# Mutations in an antibody Fv against a Deinococcus ArsR-type protein

The target is an HTH arsR-type domain-containing protein from Deinococcus.

Target sequence: MGTTTEHQIEFIPSETFNLLKAITHEIRYEILSILAHREACVCDLEAFLGLNQSKVSYHLGILKDAGLVKSEQRGKNSYYQLVKSPLYHLGGNLLEELMTRRLDTPLIDQNESMC

Starting Fv, with the heavy chain (HC) and light chain (LC) each numbered sequentially: VH: QVQLVQSGAEVKKPGSSVKVSCKASGGTISNSIVSWVRQAPGQGLEWMGWIFKVLELINYAQKFQGRVIITADESSNTAYMELNSLKSEDTAVYYCAKGRSRGDADSDDYSGNVMAIWGQGTMVTVSS VL: DIVLTQTPLSLPVSLGDQASISCRSSQSYSEDPDDDDLHWYLQKPGQSPKLLIYKVSNRASGVPDRFSGSGSGTDFTLKISRVEAEDLGVYFCSQRYGFRPITFGAGTKLELK

Computed backbone of the complex, before any changes:
Amino acid sequence: MGTTTEHQIEFIPSETFNLLKAITHEIRYEILSILAHREACVCDLEAFLGLNQSKVSYHLGILKDAGLVKSEQRGKNSYYQLVKSPLYHLGGNLLEELMTRRLDTPLIDQNESMC
Amino acid sequence: QVQLVQSGAEVKKPGSSVKVSCKASGGTISNSIVSWVRQAPGQGLEWMGWIFKVLELINYAQKFQGRVIITADESSNTAYMELNSLKSEDTAVYYCAKGRSRGDADSDDYSGNVMAIWGQGTMVTVSS
Amino acid sequence: DIVLTQTPLSLPVSLGDQASISCRSSQSYSEDPDDDDLHWYLQKPGQSPKLLIYKVSNRASGVPDRFSGSGSGTDFTLKISRVEAEDLGVYFCSQRYGFRPITFGAGTKLELK
Repeated sequence: MGTTTEHQIEFIPSETFNLLKAITHEIRYEILSILAHREACVCDLEAFLGLNQSKVSYHLGILKDAGLVKSEQRGKNSYYQLVKSPLYHLGGNLLEELMTRRLDTPLIDQNESMC
Repeated sequence: QVQLVQSGAEVKKPGSSVKVSCKASGGTISNSIVSWVRQAPGQGLEWMGWIFKVLELINYAQKFQGRVIITADESSNTAYMELNSLKSEDTAVYYCAKGRSRGDADSDDYSGNVMAIWGQGTMVTVSS
Repeated sequence: DIVLTQTPLSLPVSLGDQASISCRSSQSYSEDPDDDDLHWYLQKPGQSPKLLIYKVSNRASGVPDRFSGSGSGTDFTLKISRVEAEDLGVYFCSQRYGFRPITFGAGTKLELK
């Protein structure tokens, strides 16, 4: 072990980090809070949030892509339900990731294709 | 056009309760926010609580928590506000107010969270 | 709770004047101005309040175009380009953000000089 052992540490987006990004928005947190207690159609979310359809659908899309909600078409309405499993595991997955992953990842290997 | 018609004026004694009704026509009570707002004589507007029945959400102003009960009955298309343990400072006009929803007559670009439609008001006088 | 501070509390005018009413909130709820959930109401003497402007700048049905709303973040303004007799009364701003309590400003009385 030399006098300095330096590792270039880069923040590398993970599934856990992307989940947190999806949750940490006031509108999306309110949607999740509603869906934790019951399913809802887009129209009811528009009415409660005071947002038009495109705005609500934008936020639902982010939540869906993160695996936090799922949709079901019922006639002309899309109903959304919470997917609970990622939330149950979030705290444990975050802690495990922070304690085990990031010290050994070279900064250069992950970002070369972007530059 | 959506209308909200409230129950008539009431005179109450301190310590009693009042239950004000708010019946909607031309729209539905259950799929938008229905708020209760009061105004004491010569004073401003004071929010008491709201209900969004179809989402099963209720919120009460902290000042009224424990004394106010807000309900809605979908079959009668009527919302209710009950205020218990009345005091003389509860003398006020009590309003219901409703957001617009897609089931309302003349509804276009409205959200259900805006107090777009107001009842005529119900005077509640609390005196000994 | 979000506190709404209206200024002025009393606004004496002559008919035909321009009028401007300010509403300042104690905090901004949303980073996106399009999400500002601030509304304006007029209460004429002896009447229920009526919605004038919703979500900062949208006129409610039947509201004349001499009424306009603007602002973002914590600073919001209602303007009347030419005051008419039917515009007299008390103006309230109000807000609701998600599950937070609804709050009202104290009101601005628009009255003849």

All structures and changes in binding described here are computed predictions, not measurements.

## LC loops facing target Glu26 and Glu30

The first mutant, LC Y29L, replaces a CDR-L1 tyrosine that rests against target Glu26 and hydrogen-bonds to Glu30. Against the target, it makes for an essentially unchanged binder in the prediction, so the starting Fv remains the working design. The leucine only grazes target Glu26. LC Glu31 now meets target His25 and bonds to the Glu26 backbone, at the price of bringing two negative charges together. These new contacts may offset the lost hydrogen bond.

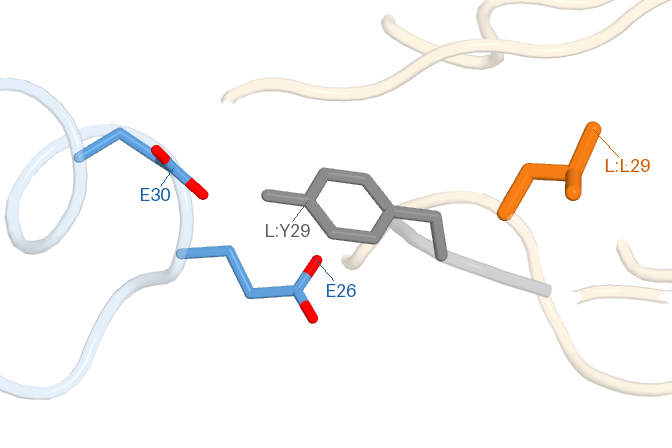
LC Y29L beside target Glu26 and Glu30, with the old side chain in gray, the new one in orange and target residues in blue. Throughout, dashed lines are the polar contacts of just the one model drawn; the discussion ignores those that don't recur across predictions.

LC Y97H changes a CDR-L3 tyrosine that just brushes target Glu30. The mutation is predicted to be neutral for binding and is not kept. Histidine makes only glancing contact with target Glu26 and Glu30. Elsewhere, LC Arg100 gains a salt bridge to target Glu26, and HC Leu55 and Glu56 settle against target Ile34 and Arg38, respectively. The contacts do not explain why these additions bring no benefit.

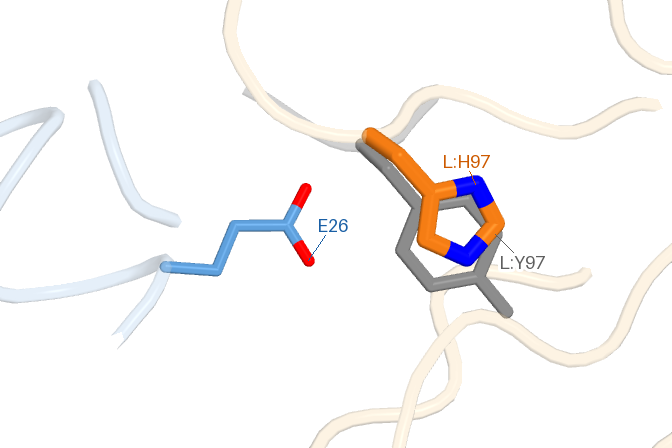
LC Y97H beside target Glu26.

LC G98K adds a long, positive side chain where glycine scarcely reaches target Glu30 and Phe48. Compared with the working design, it is predicted to preserve affinity, and it is not carried forward. The lysine lies against target Glu30, and LC Tyr97 gains a hydrogen bond to target Glu26. The lysine forms no salt bridge, which may be why its complementary charge adds little.

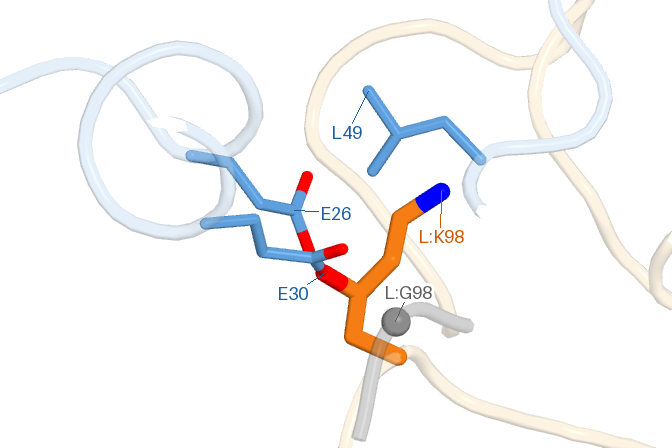
LC G98K with target Glu26, Glu30 and Leu49.

## CDR-H2 and the surrounding loops

The next mutant combines HC F52N, LC D35T and LC F99L. In the working design, HC Phe52 lies on target Ala47 and Phe48, LC Asp35 forms a salt bridge with target Lys55, and LC Phe99 covers target Glu30, Ser33 and Phe48. The predicted change in binding is a large decrease, and the set is dropped.

HC Asn52 retains only target Phe48. LC Thr35 contacts target Glu26 and Ile27, while target Lys55 loses its salt bridges to both LC positions 32 and 35. LC Leu99 still touches target Ser33 and Phe48 and makes a backbone hydrogen bond to Glu30. Lost aromatic packing and lost charge pairing are both plausible causes, but this mutant cannot separate them.

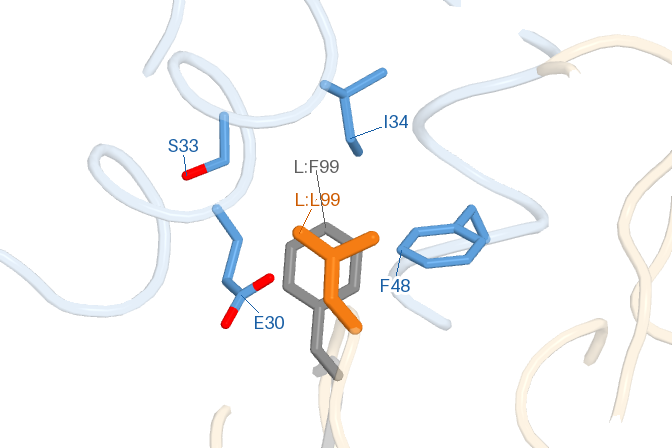
LC F99L with target Glu30, Ser33, Ile34 and Phe48.

HC V54S alters a CDR-H2 valine whose contact is a backbone hydrogen bond to target Arg38. Once the mutation is made, the modelled interaction is strengthened, and this mutant becomes the working design. Serine keeps the backbone bond and adds a hydrogen bond to target Asp44. That aspartate also gains a hydrogen bond from HC Asn31 and packing from HC Phe52. A small hydroxyl group probably suits the carboxylate better than valine's methyl groups, which cannot donate such a bond.

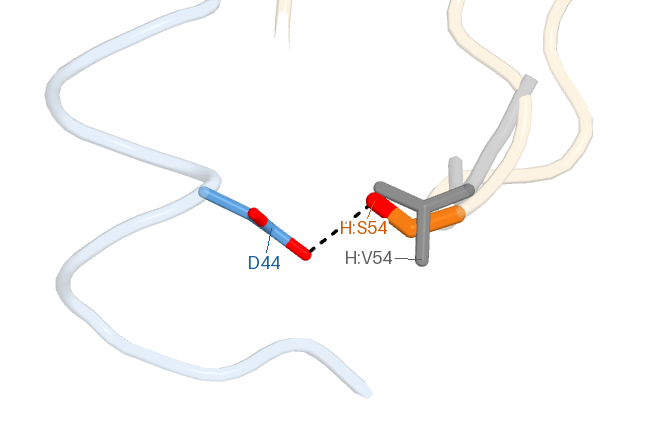
HC V54S beside target Asp44.

LC E31P replaces a CDR-L1 glutamate that has no lasting contact with the target. It makes for a binder of about the same predicted strength and is not adopted. Proline only skims target Glu26, suggesting that removing the charge and restricting the backbone achieve little without substantial new contact.

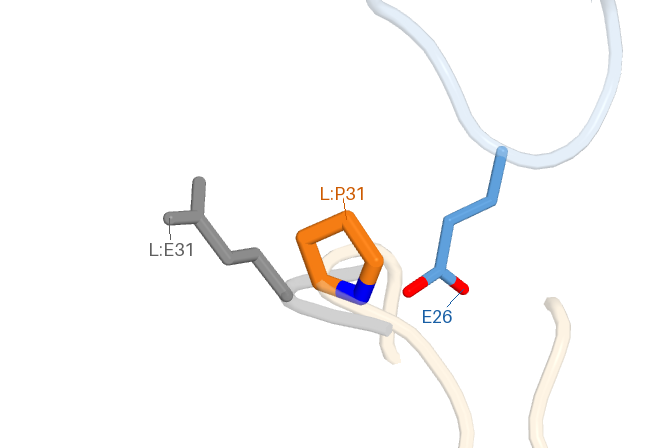
LC E31P beside target Glu26.

HC F52L, HC R102D and LC S30K are made together. HC Phe52 now sits against target Asp44, Ala47 and Phe48, HC Arg102 forms a salt bridge with target Glu46, and LC Ser30 has no consistent partner. The combination is predicted to be strongly unfavorable for binding and is discarded. The complex cannot be modelled reliably, so the new contacts are unknown. An aspartate could repel target Glu46, and leucine could fill the phenylalanine's space poorly, but neither effect is isolated.

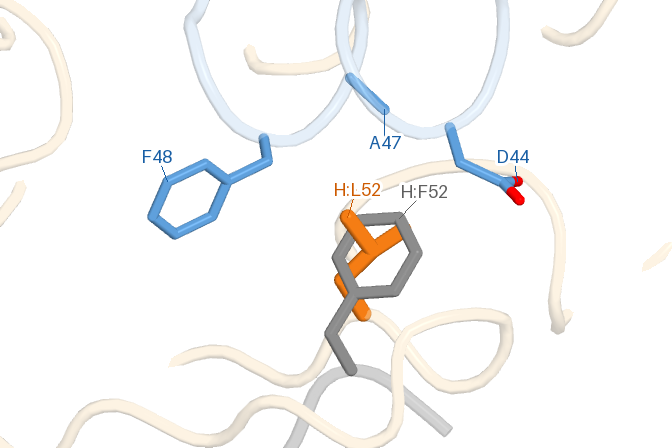
HC F52L with target Asp44, Ala47 and Phe48.

HC F52E alone changes the same ring that spans target Asp44, Ala47 and Phe48. Compared with the working design, it is predicted to reduce affinity greatly, so phenylalanine stays. Glutamate touches only target Phe48, and both HC Asn31 and Ser54 lose their hydrogen bonds to target Asp44. The likely problem is a negative charge placed on a hydrophobic patch beside another carboxylate. The ring may also support the neighboring hydrogen bonds.

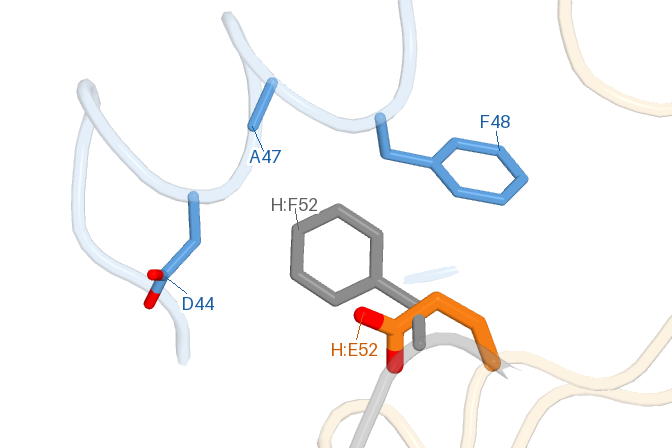
HC F52E with target Asp44, Ala47 and Phe48.

## CDR-H1 and CDR-H3

HC N31H replaces a CDR-H1 asparagine that hydrogen-bonds to target Asp44. The computed change in binding is an increase, and the mutation joins HC V54S in the working design. Histidine keeps the hydrogen bond and also presses against target Asp44. Its ring probably helps by adding contact surface while still offering a donor to the carboxylate.

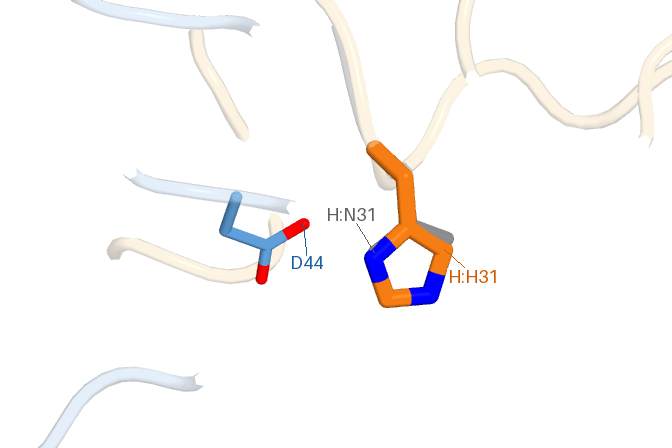
HC N31H beside target Asp44.

HC Y110S shortens a CDR-H3 tyrosine that has no stable target contact in the working design. Once it is made, the predicted interaction is preserved, and the tyrosine is retained. Serine does not engage the target either, so there is apparently little to gain or lose in this context.

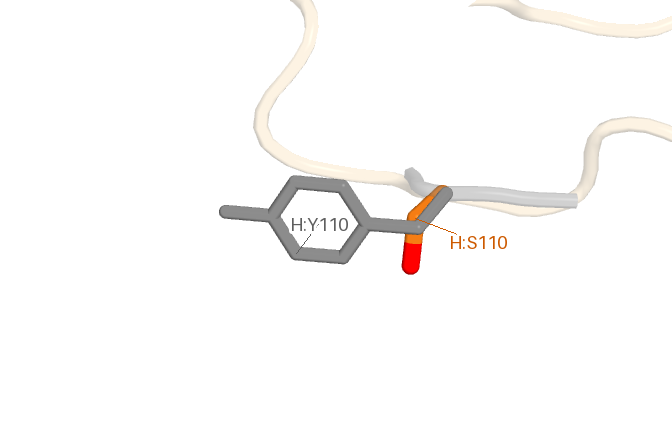
HC Y110S, with no target residue near enough to be drawn.

## Loops along the target surface from Glu26 to Arg38

HC L55I, HC L57M and LC F99L change three hydrophobic residues that all touch target Phe48. HC Leu55 also meets target Asp44, and LC Phe99 meets target Glu30, Ser33 and Ile34. Against the target, the set makes for a worse predicted binder and is not kept.

HC Ile55 adds contacts with target Ile34 and Arg38, but HC Met57 leaves target Phe48 for Ile34. LC Leu99 keeps only target Phe48, and a salt bridge between LC Arg100 and target Glu26 disappears. Reduced coverage of the target helix by LC position 99 may contribute. Both mutants containing LC F99L lose predicted affinity, although neither tests it alone.

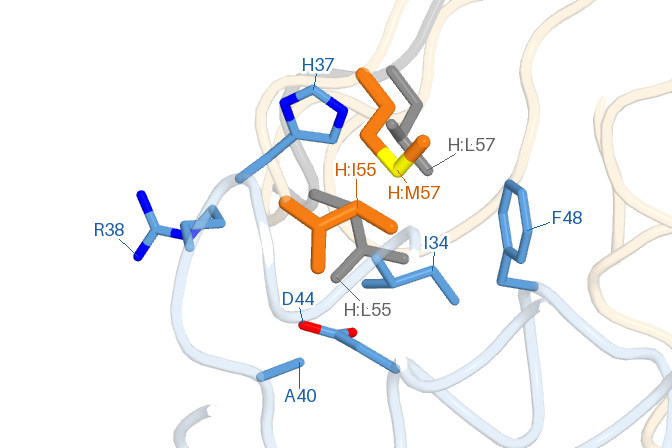
HC L55I and L57M with target Ile34, His37, Arg38, Ala40, Asp44 and Phe48.

LC Y97F removes the hydroxyl from a tyrosine that, in the current working design, leans on target Glu26 and hydrogen-bonds to it. The mutation is computed to be neutral for binding and is left out. Phenylalanine lies against target Glu26, Ile27 and Glu30, while HC Asn113 loses contact with target Gly50. Broader packing may compensate for the missing hydrogen bond.

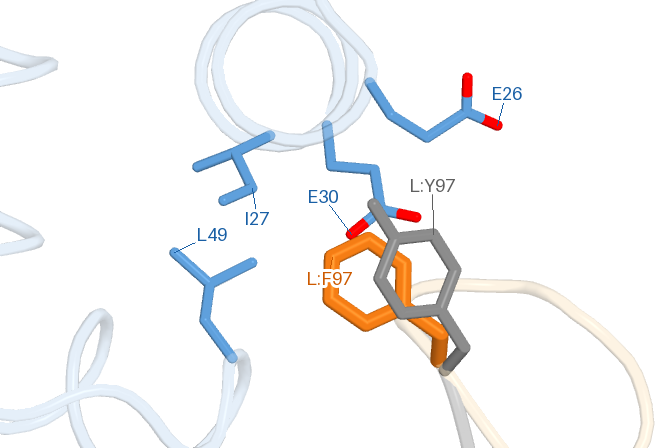
LC Y97F with target Glu26, Ile27, Glu30 and Leu49.

The next mutant carries HC L57F, LC D35E and LC Y97K. Beforehand, HC Leu57 touches target Phe48, LC Asp35 pairs with target Lys55, and LC Tyr97 bonds to target Glu26. Together the mutations are predicted to preserve affinity, and the working design stands.

HC Phe57 extends to target Ile34 and His37 while keeping Phe48. LC Glu35 holds the salt bridge and adds contact with target Leu51, and LC Lys97 forms a salt bridge with target Glu26. However, the backbone hydrogen bonds from HC Ser54 to target Arg38 and from HC Glu56 to target His37 are lost, so gains and losses may cancel.

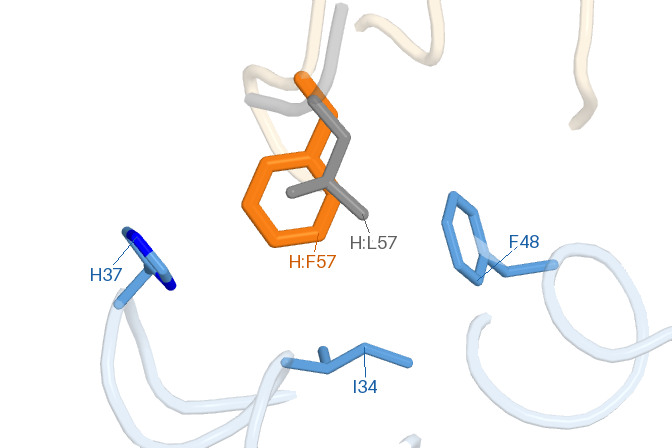
HC L57F with target Ile34, His37 and Phe48.

## CDR-L1 and CDR-H3

HC A105S, LC E31Y and LC D37M change three residues that have no persistent contact with the target. The predicted change in binding is an increase, and all three enter the working design.

LC Tyr31 spreads across target Glu26, Ile27, Glu30, Leu49 and Leu51, and LC Met37 rests on target Gly50 and Leu51. HC Ser105 still finds no steady partner. Elsewhere, HC Arg102 gains contact with target Cys43, and LC Asp35 with target Leu51. Replacing two unengaged carboxylates with side chains that cover a partly hydrophobic patch is a plausible explanation, but no single mutation can be credited. The neutral LC E31P mutant does suggest that losing the charge at position 31 is not sufficient.

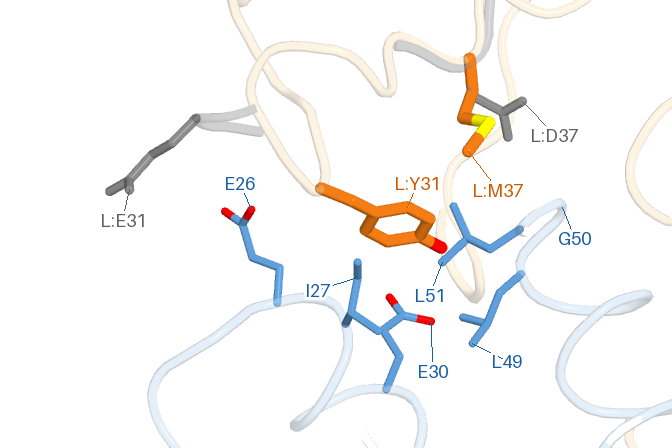
LC E31Y and D37M with target Glu26, Ile27, Glu30, Leu49, Gly50 and Leu51, the old binder superimposed on the new pose.

## The whole interface

The best design carries HC N31H, V54S and A105S with LC E31Y and D37M. It is predicted to bind far better than the starting Fv, and its interface is modelled with confidence.

Final sequence: VH: QVQLVQSGAEVKKPGSSVKVSCKASGGTISHSIVSWVRQAPGQGLEWMGWIFKSLELINYAQKFQGRVIITADESSNTAYMELNSLKSEDTAVYYCAKGRSRGDSDSDDYSGNVMAIWGQGTMVTVSS VL: DIVLTQTPLSLPVSLGDQASISCRSSQSYSYDPDDDMLHWYLQKPGQSPKLLIYKVSNRASGVPDRFSGSGSGTDFTLKISRVEAEDLGVYFCSQRYGFRPITFGAGTKLELK

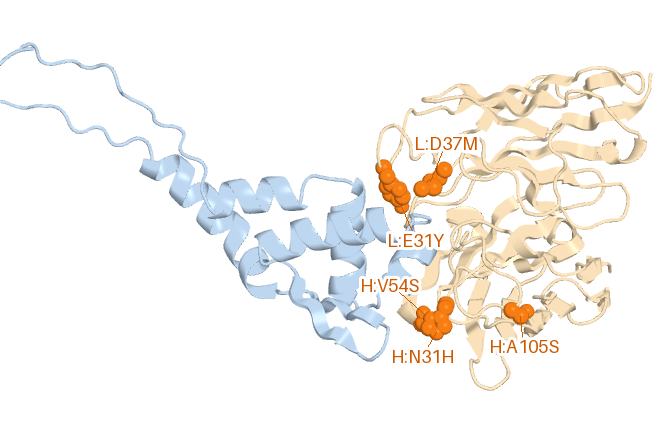
The whole final complex, with the target in pale blue, the binder in pale orange and side chains that differ from the start as orange spheres.

The predictions favor a hydrophobic cluster around target Phe48, built from HC Ile33, Trp50, Phe52, Leu55 and Leu57 and LC Phe99. Beside it, target Asp44 is best served by hydrogen-bond donors: a small serine at HC 54 and a histidine at HC 31, each supported by a single mutation. The patch around target Ile27, Leu49 and Leu51 appears to suit large, uncharged side chains at LC 31 and 37, though that evidence comes from a combined mutant.

Around these patches, the favored design pairs HC Glu56 with target Arg38, HC Arg102 with target Glu46, and LC Asp32 and Asp35 with target Lys55. It also keeps the CDR-H2 backbone bonds to target His37 and Arg38. LC positions 29, 97 and 98 tolerate the replacements tried without predicted gain. HC Tyr110 is also tolerant when tested, but it contacts target Cys43, Glu46 and Ala47 in the final model and may matter more there.

The predictions argue most clearly against replacing HC Phe52, particularly with an acid, since every mutant lacking it fares far worse. With less certainty, because the mutations come in groups, they also disfavor shrinking LC Phe99, removing the negative charge at LC 35 and reversing the charge at HC 102.